The target is uroporphyrinogen decarboxylase from Methanosarcinales.

Target sequence: MKEHRKEYRKHVGNSFEREIPLIAGMEGPLTLFTHLVEVKNCLIWGIKKPDYFNVFMDICTEICIEYANSLFDHGVDALCIPDGGLTGSRMMPSSTLENSIKPFYKRLCKKVKGPKILHICGDIESSLKTLSECGFDAISIEEKVSIRAAKDAIGDRARLIGNVSPSKTLLFGTPDAVKAEAKKCLLGGVDILAPGCGIAPWTPLANIKALLDARNEWYDEKN

Starting nanobody, numbered sequentially along the chain: QVQLVESGGGLVQAGGSLRLSCTASGYSVSRLAMAWYRQAPGKERELVAAIRISGKKTYADSVKGRFTISRDNTKNTVSLQMDSLKPEDTAVYYCNARKVIGGGGGIERFWGQGTQVTVSS

Here is the predicted structure of the unmutated complex.
Amino acid sequence: MKEHRKEYRKHVGNSFEREIPLIAGMEGPLTLFTHLVEVKNCLIWGIKKPDYFNVFMDICTEICIEYANSLFDHGVDALCIPDGGLTGSRMMPSSTLENSIKPFYKRLCKKVKGPKILHICGDIESSLKTLSECGFDAISIEEKVSIRAAKDAIGDRARLIGNVSPSKTLLFGTPDAVKAEAKKCLLGGVDILAPGCGIAPWTPLANIKALLDARNEWYDEKN
Amino acid sequence: QVQLVESGGGLVQAGGSLRLSCTASGYSVSRLAMAWYRQAPGKERELVAAIRISGKKTYADSVKGRFTISRDNTKNTVSLQMDSLKPEDTAVYYCNARKVIGGGGGIERFWGQGTQVTVSS
Repeated sequence: MKEHRKEYRKHVGNSFEREIPLIAGMEGPLTLFTHLVEVKNCLIWGIKKPDYFNVFMDICTEICIEYANSLFDHGVDALCIPDGGLTGSRMMPSSTLENSIKPFYKRLCKKVKGPKILHICGDIESSLKTLSECGFDAISIEEKVSIRAAKDAIGDRARLIGNVSPSKTLLFGTPDAVKAEAKKCLLGGVDILAPGCGIAPWTPLANIKALLDARNEWYDEKN
Repeated sequence: QVQLVESGGGLVQAGGSLRLSCTASGYSVSRLAMAWYRQAPGKERELVAAIRISGKKTYADSVKGRFTISRDNTKNTVSLQMDSLKPEDTAVYYCNARKVIGGGGGIERFWGQGTQVTVSS
């Protein structure tokens, strides 16, 4: 215990020498908007009253920028920004995405100091190209989206993160099923292997280890 | 990808000063955590100074008050001003960058080739 504690301090002296990045989560401006008004009003305004939509998006975007920069000032290495109002809604038309979301995302990405991951829920393949033009360093996708289709849509504009199923495969699968799905993601061209969404608290540790082993085996074979 | 080129090393007498410069290409230093490391013959490479993405600076105890790290986003450089140099500061100095959202599982690390600093007498 004493020797282990001393060795730990030696290797974790400050955040710069950390071997594992500290990634903080925060909600995006559209999600914050839905918390300030009812979701129904957000959707209606996006279609019928874009001036109202844009006023609230402007306010929410500035709040998110200030909060994000405070997190970076306190030593986080990157932010993961799930924005569920965008990623979970098929009711948002492409004109709303292009005219009333993309400009605010571009502002957020320009004003926030450090690396930013946009996490997108749902089947959002048709939105990926537009989202990839906003300046996010990476886009994280769920298992519903094909890695190859996503990589084609995003190109080199952002890194692609994902997308091993957190429930079907990580929680309820076997280590071999985890490794097989991870290999499919890597063969499909994913840049950063990860779960498609948050993992459940009772996910078997053997399955988490299998995910890490698959990543390590892939990069060892490439060496 | 990120490439780092150090300059500014050389021979200096004890008590003198040197300014090391590290120019990055292929990526903005504003999106990187940057550091200077040094390695004396027969010793392990050690962290000298670091500057986080936020701009927060940290220093090894042995150089505190004598060395200053700085970042210039316009020139895409990170510098190490080294004042009151001692013979113990003699080492090869390496520029290091960390890209958190990189390929291969998150953190990518990049190193320069190093620049020699020799402090005489």

All structures and effects on binding described here are computed predictions, not laboratory measurements.

## Step 1: I53Y

Could you tell me whether I53Y, in the binder's CDR2, is likely to hurt the interaction with the target?

Result: No, it is predicted to help. The original isoleucine rests against only P115 of the target. Tyrosine keeps that contact and also reaches target F72, K113 and G114, while binder K56 settles against target D73 and hydrogen-bonds to its backbone. The broad aromatic ring probably covers a surface that isoleucine leaves partly bare. I53Y joins the baseline, the best design so far.

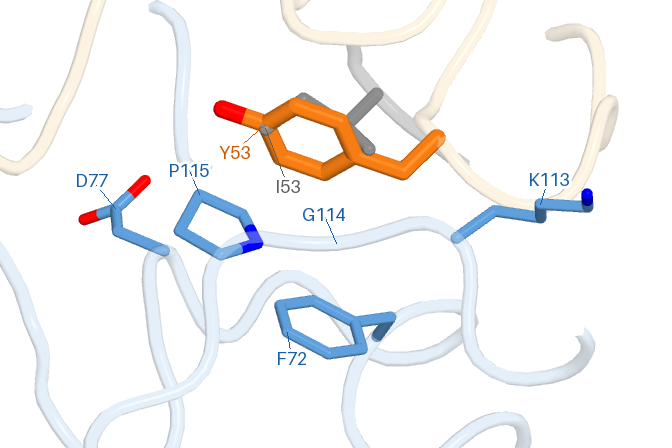
I53Y is shown with the old side chain in gray, the new one in orange, and target residues including F72, K113, G114 and P115 in blue. Only one of the repeated predictions is pictured each time, with dashes for its possible hydrogen bonds; the discussion ignores those that don't recur across predictions.

## Step 2: I107W

Would the binder bind better or worse after I107W in CDR3?

Result: Neither, predicted binding is similar. Isoleucine lies against target I20 and P21, whereas tryptophan, despite its size, meets only P21. Elsewhere, binder L47 gains contact with target F16 and binder I101 with target D137, but binder R98 loses its salt bridge to target D77. These shifts may offset one another. The baseline keeps I107.

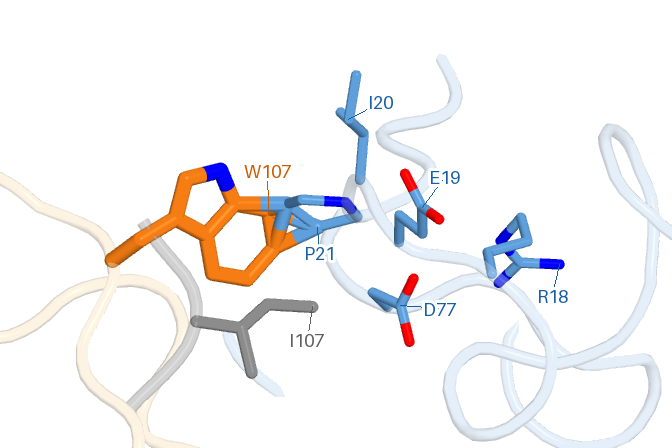
I107W is shown beside target R18, E19, I20, P21 and D77.

## Step 3: S30G

Is the S30G variant worse at binding than the baseline?

Result: No, the two are predicted to be comparable. This CDR1 serine has no lasting contact with the target, and glycine only grazes target K113. Removing the side chain appears to cost little because it does little at the interface. S30 stays.

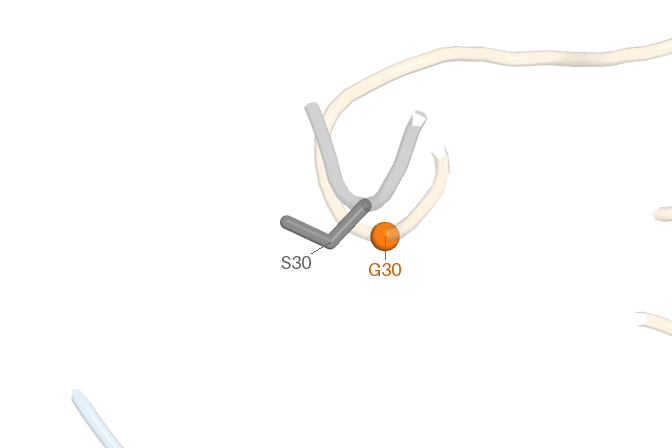
S30G is shown in close-up, with no target residue near enough to be drawn.

## Step 4: Y53K and G105K

How would you describe the impact of Y53K together with G105K on binding?

Result: Strongly negative, according to the prediction. In the baseline, binder Y53 covers target F72, K113, G114 and P115, while G105 in CDR3 just brushes target P21 and I192. The variant cannot be placed reliably on the target, so its contacts are unknown. Trading an aromatic ring for a positive charge beside target K113 is plausibly harmful, but the effects of the two lysines cannot be separated. Neither is kept.

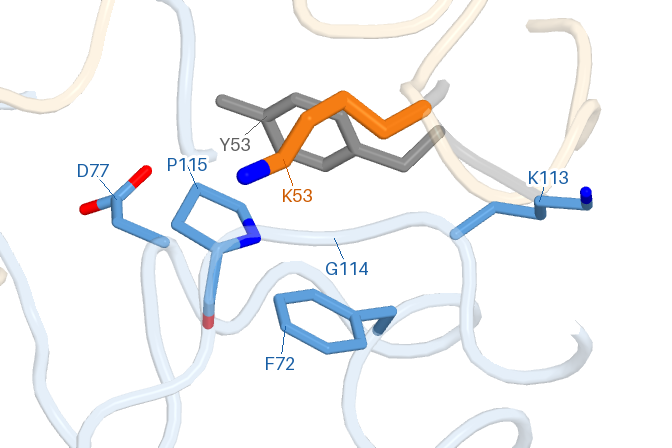
Y53K is shown near target F72, K113, G114 and P115, with the variant laid onto the earlier design's pose.

## Step 5: S54T

Is S54T, in CDR2, likely to hurt the interaction?

Result: No, it is expected to help. Serine hydrogen-bonds to target D73. Threonine preserves that bond and also fits against N69 and D73 on the target helix, while binder R52 gains contact with D73 too. The likely benefit is that threonine adds a methyl group for packing without giving up the hydroxyl. S54T is carried forward alongside I53Y.

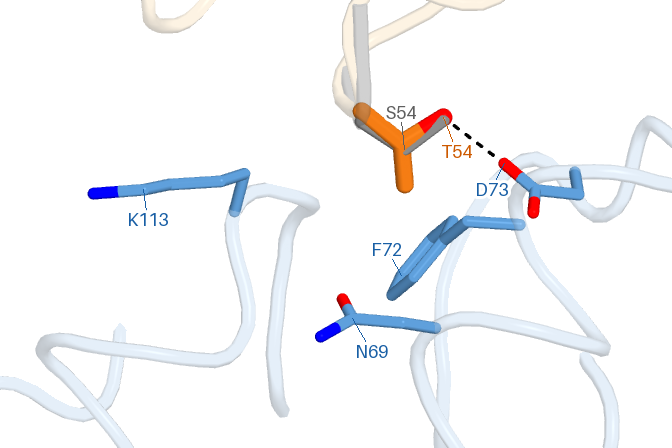
S54T is shown with target N69, F72, D73 and K113.

## Step 6: G102Y

Would binding be better or worse after G102Y in CDR3?

Result: Worse, the prediction suggests. Glycine only skims target R159 and I192, whereas tyrosine presses against target I117, D137 and I192. However, binder R31 loses its salt bridge to target D137, and binder I101 loses contact with target P115 and I117. The large ring may be making room for itself at the expense of existing interactions. The substitution is dropped.

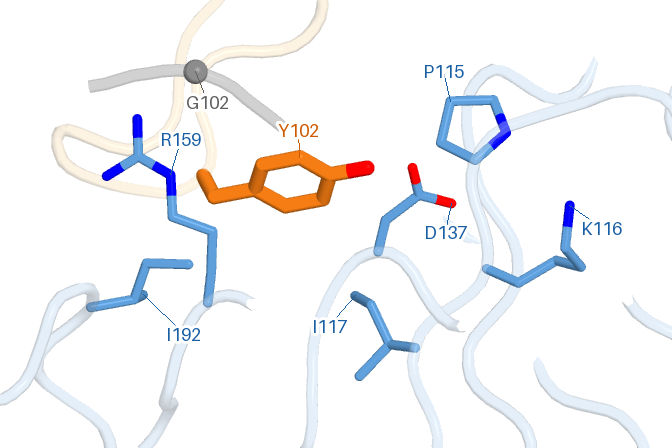
G102Y is shown near target I117, D137, R159 and I192, with the old binder laid onto the new pose.

## Step 7: V100F and G102I

Is the variant with V100F and G102I worse at binding than the baseline?

Result: No, it is predicted to be better. At binder position 100, phenylalanine retains valine's contacts with target P21 and D77 and extends to I23 and A78. At position 102, glycine's faint contacts give way to an isoleucine that sits against target A78, P115 and I117 and makes a backbone hydrogen bond to R159. Binder I101 gives up target P115 and I117, so its neighbour in effect takes over that surface. Binder Y37 and N96 also close in on target F16, although Y37 loses its hydrogen bond to that residue's backbone.

Fuller coverage of a largely hydrophobic patch probably explains the gain, though neither substitution can be credited alone. Both enter the baseline.

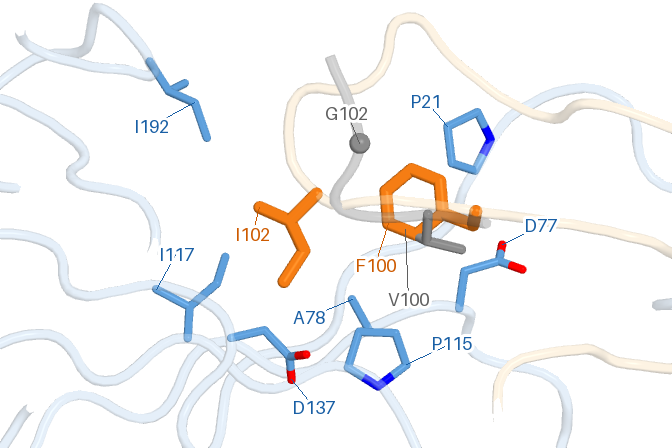
V100F and G102I are shown among target residues including P21, D77, A78, P115 and I117.

## Step 8: G105F and I107N

What impact do G105F and I107N, both in CDR3, have on binding?

Result: A large negative one, as modelled. Binder G105 has no stable contact in this baseline, and phenylalanine there reaches target Y219. Asparagine at 107 still meets target P21, as isoleucine does. Binder F100 and I102 gain contacts, but binder Y37 and N96 no longer lie against target F16, and Y37 trades its hydrogen bond to target E17 for one to the F16 backbone. A looser fit around F16 may contribute, although this pair alone cannot show which substitution is responsible. Both are discarded.

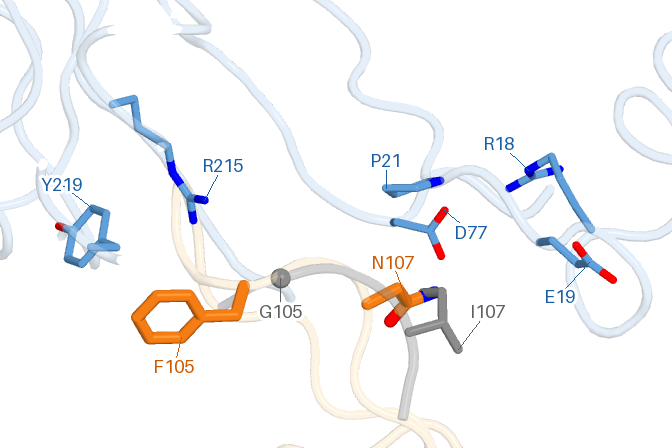
I107N and G105F are shown with target residues including P21, D77, R215 and Y219.

## Step 9: R98K and I101V

Could you say whether R98K with I101V is likely to hurt the interaction?

Result: No, predicted binding stays about the same. Like arginine, lysine at binder position 98 lies against target F16 and forms a salt bridge with D77, while sitting near the like charge of target R18. It hydrogen-bonds to the target backbone at S15 instead of F16 and R18. Position 101 makes no persistent contact with either side chain. Elsewhere, binder R52 and I102 gain packing, while I102 loses its backbone hydrogen bond to target R159. Lysine seems able to do much of arginine's job, but the baseline is unchanged.

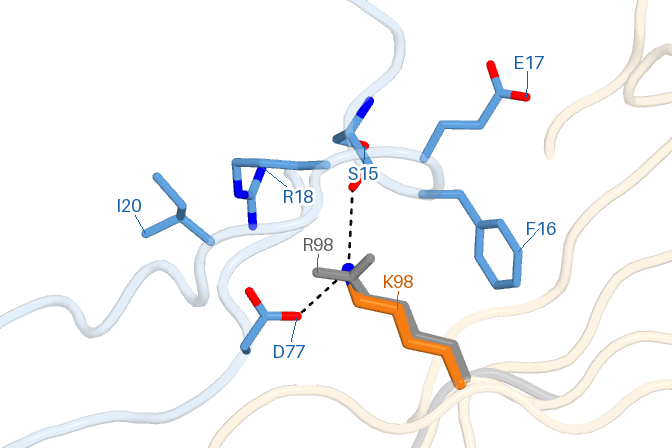
R98K is shown with target residues including S15, F16, R18 and D77.

## Step 10: I107N

Would the binder bind better or worse after I107N alone?

Result: Far worse, by prediction. Isoleucine's contact with target P21 is replaced by a hydrogen bond from asparagine to target D77. As in step 8, binder Y37 and N96 lose their packing against target F16, and Y37 loses its bond to target E17. I107N is therefore enough to cause a large predicted loss without G105F. Since tryptophan is tolerated here, the position probably needs substantial nonpolar surface against P21, which the new hydrogen bond does not make up for. I107 stays.

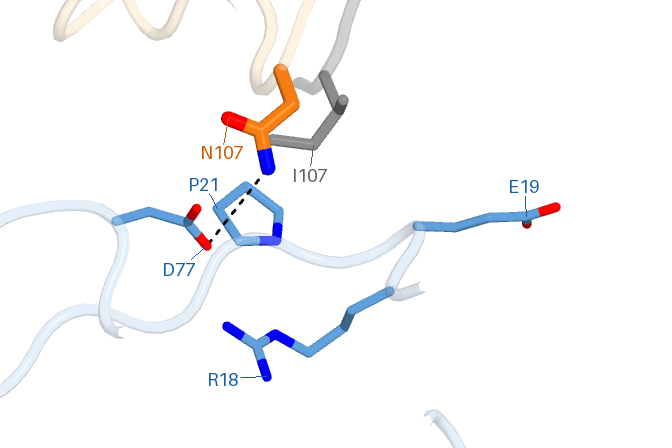
I107N is shown beside target R18, E19, P21 and D77.

## Step 11: T58D and G103E

How would you describe the effect of T58D plus G103E on binding?

Result: Negligible, the prediction suggests. Binder position 58 has no firm contact before or after. At 103, glycine lightly touches target R159 and I192, while glutamate lies along R159 and forms a salt bridge with it. Binder I102 meanwhile loses its backbone hydrogen bond to R159 and shifts from target P115 toward D137 and A138. The new charge pair may simply replace one interaction with another. Neither substitution is kept.

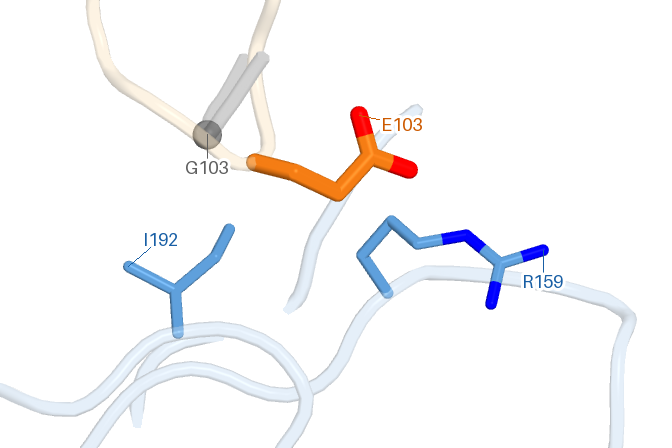
G103E is shown with target R159 and I192.

## Step 12: K56R and F100K

What is the impact on binding of K56R combined with F100K?

Result: It is predicted to be severely negative. In the baseline, binder K56 rests on target D73, and binder F100 covers target P21, I23, D77 and A78. No dependable binding arrangement emerges for the variant, so there are no new contacts to compare. Putting a charge on the mostly nonpolar patch under F100 is the more drastic change and the likelier cause, but K56R cannot be cleared. The baseline retains K56 and F100.

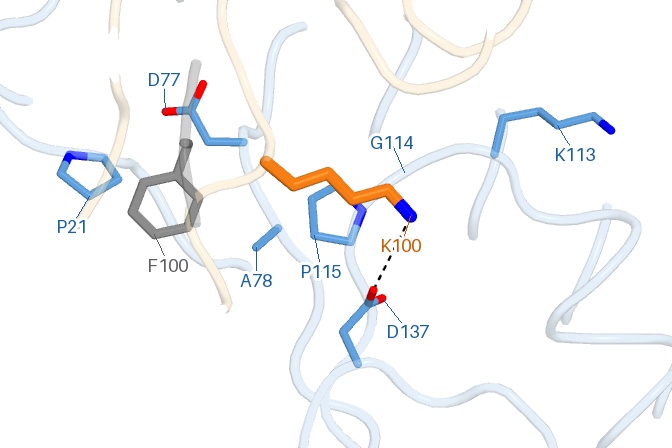
F100K is shown with target residues including P21, D77, A78 and P115.

## Step 13: R98K and I107L

Is pairing R98K with I107L likely to hurt the interaction?

Result: Yes, it is expected to weaken binding. Binder K98 keeps the contact with target F16 and the salt bridge to D77, but hydrogen-bonds to the target backbone at S15 and F16 instead of F16 and R18. Leucine at 107 keeps target P21 and adds E19. Binder R109 gains a hydrogen bond to the backbone of target R18, while binder Y37 loses its bond to target E17.

Because R98K is tolerated in step 9, leucine's different branching may be the problem, though the combination could also be responsible. Neither is adopted.

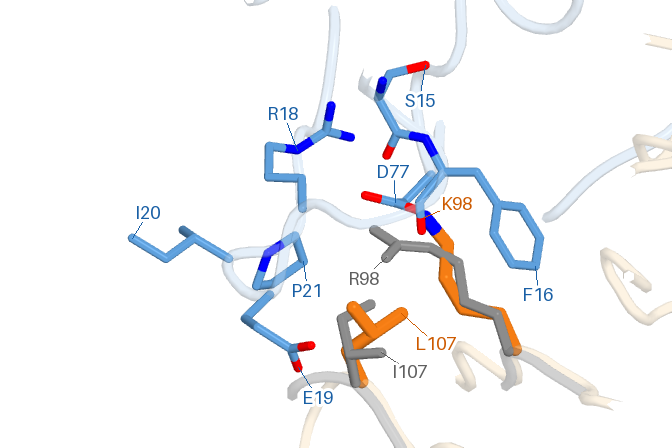
R98K and I107L are shown with target residues including S15, F16, R18, E19, P21 and D77.

## Step 14: T58D

Would binding be better or worse with T58D alone?

Result: Neither, it is computed to be similar. Threonine and aspartate both lack a consistent target contact at this CDR2 position, which probably explains why the added charge matters so little. This also suggests that T58D is not masking a benefit from G103E in step 11. T58 remains.

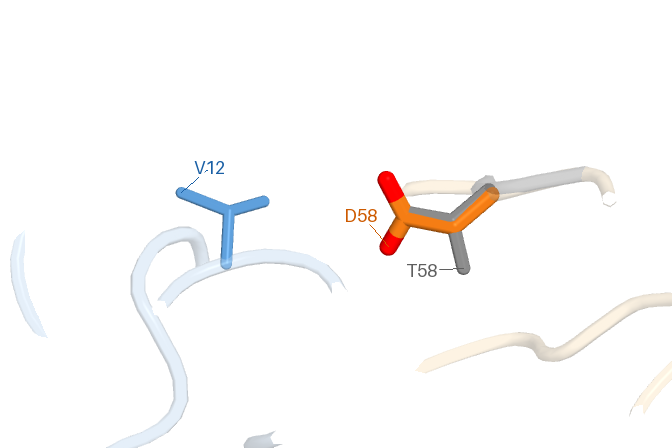
T58D is shown with target V12.

## Step 15: R31T and Y53W

Is the variant with R31T and Y53W worse at binding than the baseline?

Result: Yes, it is predicted to be worse. R31 in CDR1 forms a salt bridge with target D137, whereas threonine finds no regular partner. Tryptophan at 53 covers the same target residues as tyrosine, namely F72, K113, G114 and P115, and binder T54 loses contact with target N69. The missing salt bridge is a plausible cause, but the bulkier ring may contribute too. Neither is carried forward.

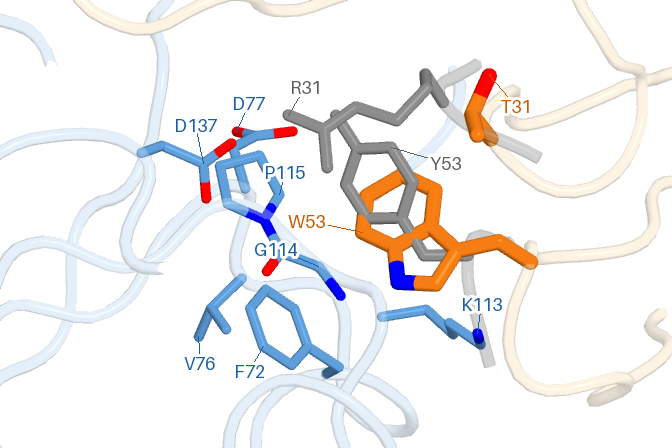
Y53W and R31T are shown with target residues including F72, K113, G114, P115 and D137.

## What the predictions favor

The best design overall is the baseline from step 7, carrying I53Y, S54T, V100F and G102I. It is predicted to bind far better than the starting nanobody, and its interface is modelled with confidence.

Final sequence: QVQLVESGGGLVQAGGSLRLSCTASGYSVSRLAMAWYRQAPGKERELVAAIRYTGKKTYADSVKGRFTISRDNTKNTVSLQMDSLKPEDTAVYYCNARKFIIGGGGIERFWGQGTQVTVSS

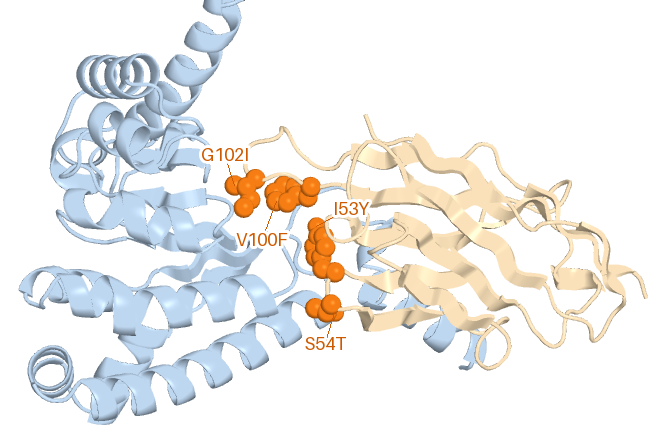
The whole final complex is shown with the target in pale blue, the binder in pale orange, and side chains that differ from the start as orange spheres.

The predictions favor a binder that surrounds target F16, here using A33, A35, Y37, L47, A50, N96 and R98, and covers the nearby nonpolar surface. That coverage comes from an aromatic ring at binder position 53 against target F72 and P115, and from the hydrophobic pair F100 and I102 across target P21, I23, A78, P115 and I117. Binder position 107 is best left nonpolar against target P21, and no replacement tried improves on isoleucine.

Among polar contacts, they favor threonine at binder position 54 against target D73, a positive side chain at 98 for target D77, and probably arginine at 31 for target D137. The changes tried at binder positions 30, 58, 101 and 103 offer no evident gain.

The predictions argue against asparagine at 107 and tyrosine at 102. Less certainly, because these appear only in paired substitutions, they also argue against leucine at 107, lysine in place of the aromatic rings at 53 and 100, and giving up the salt bridge made by binder R31.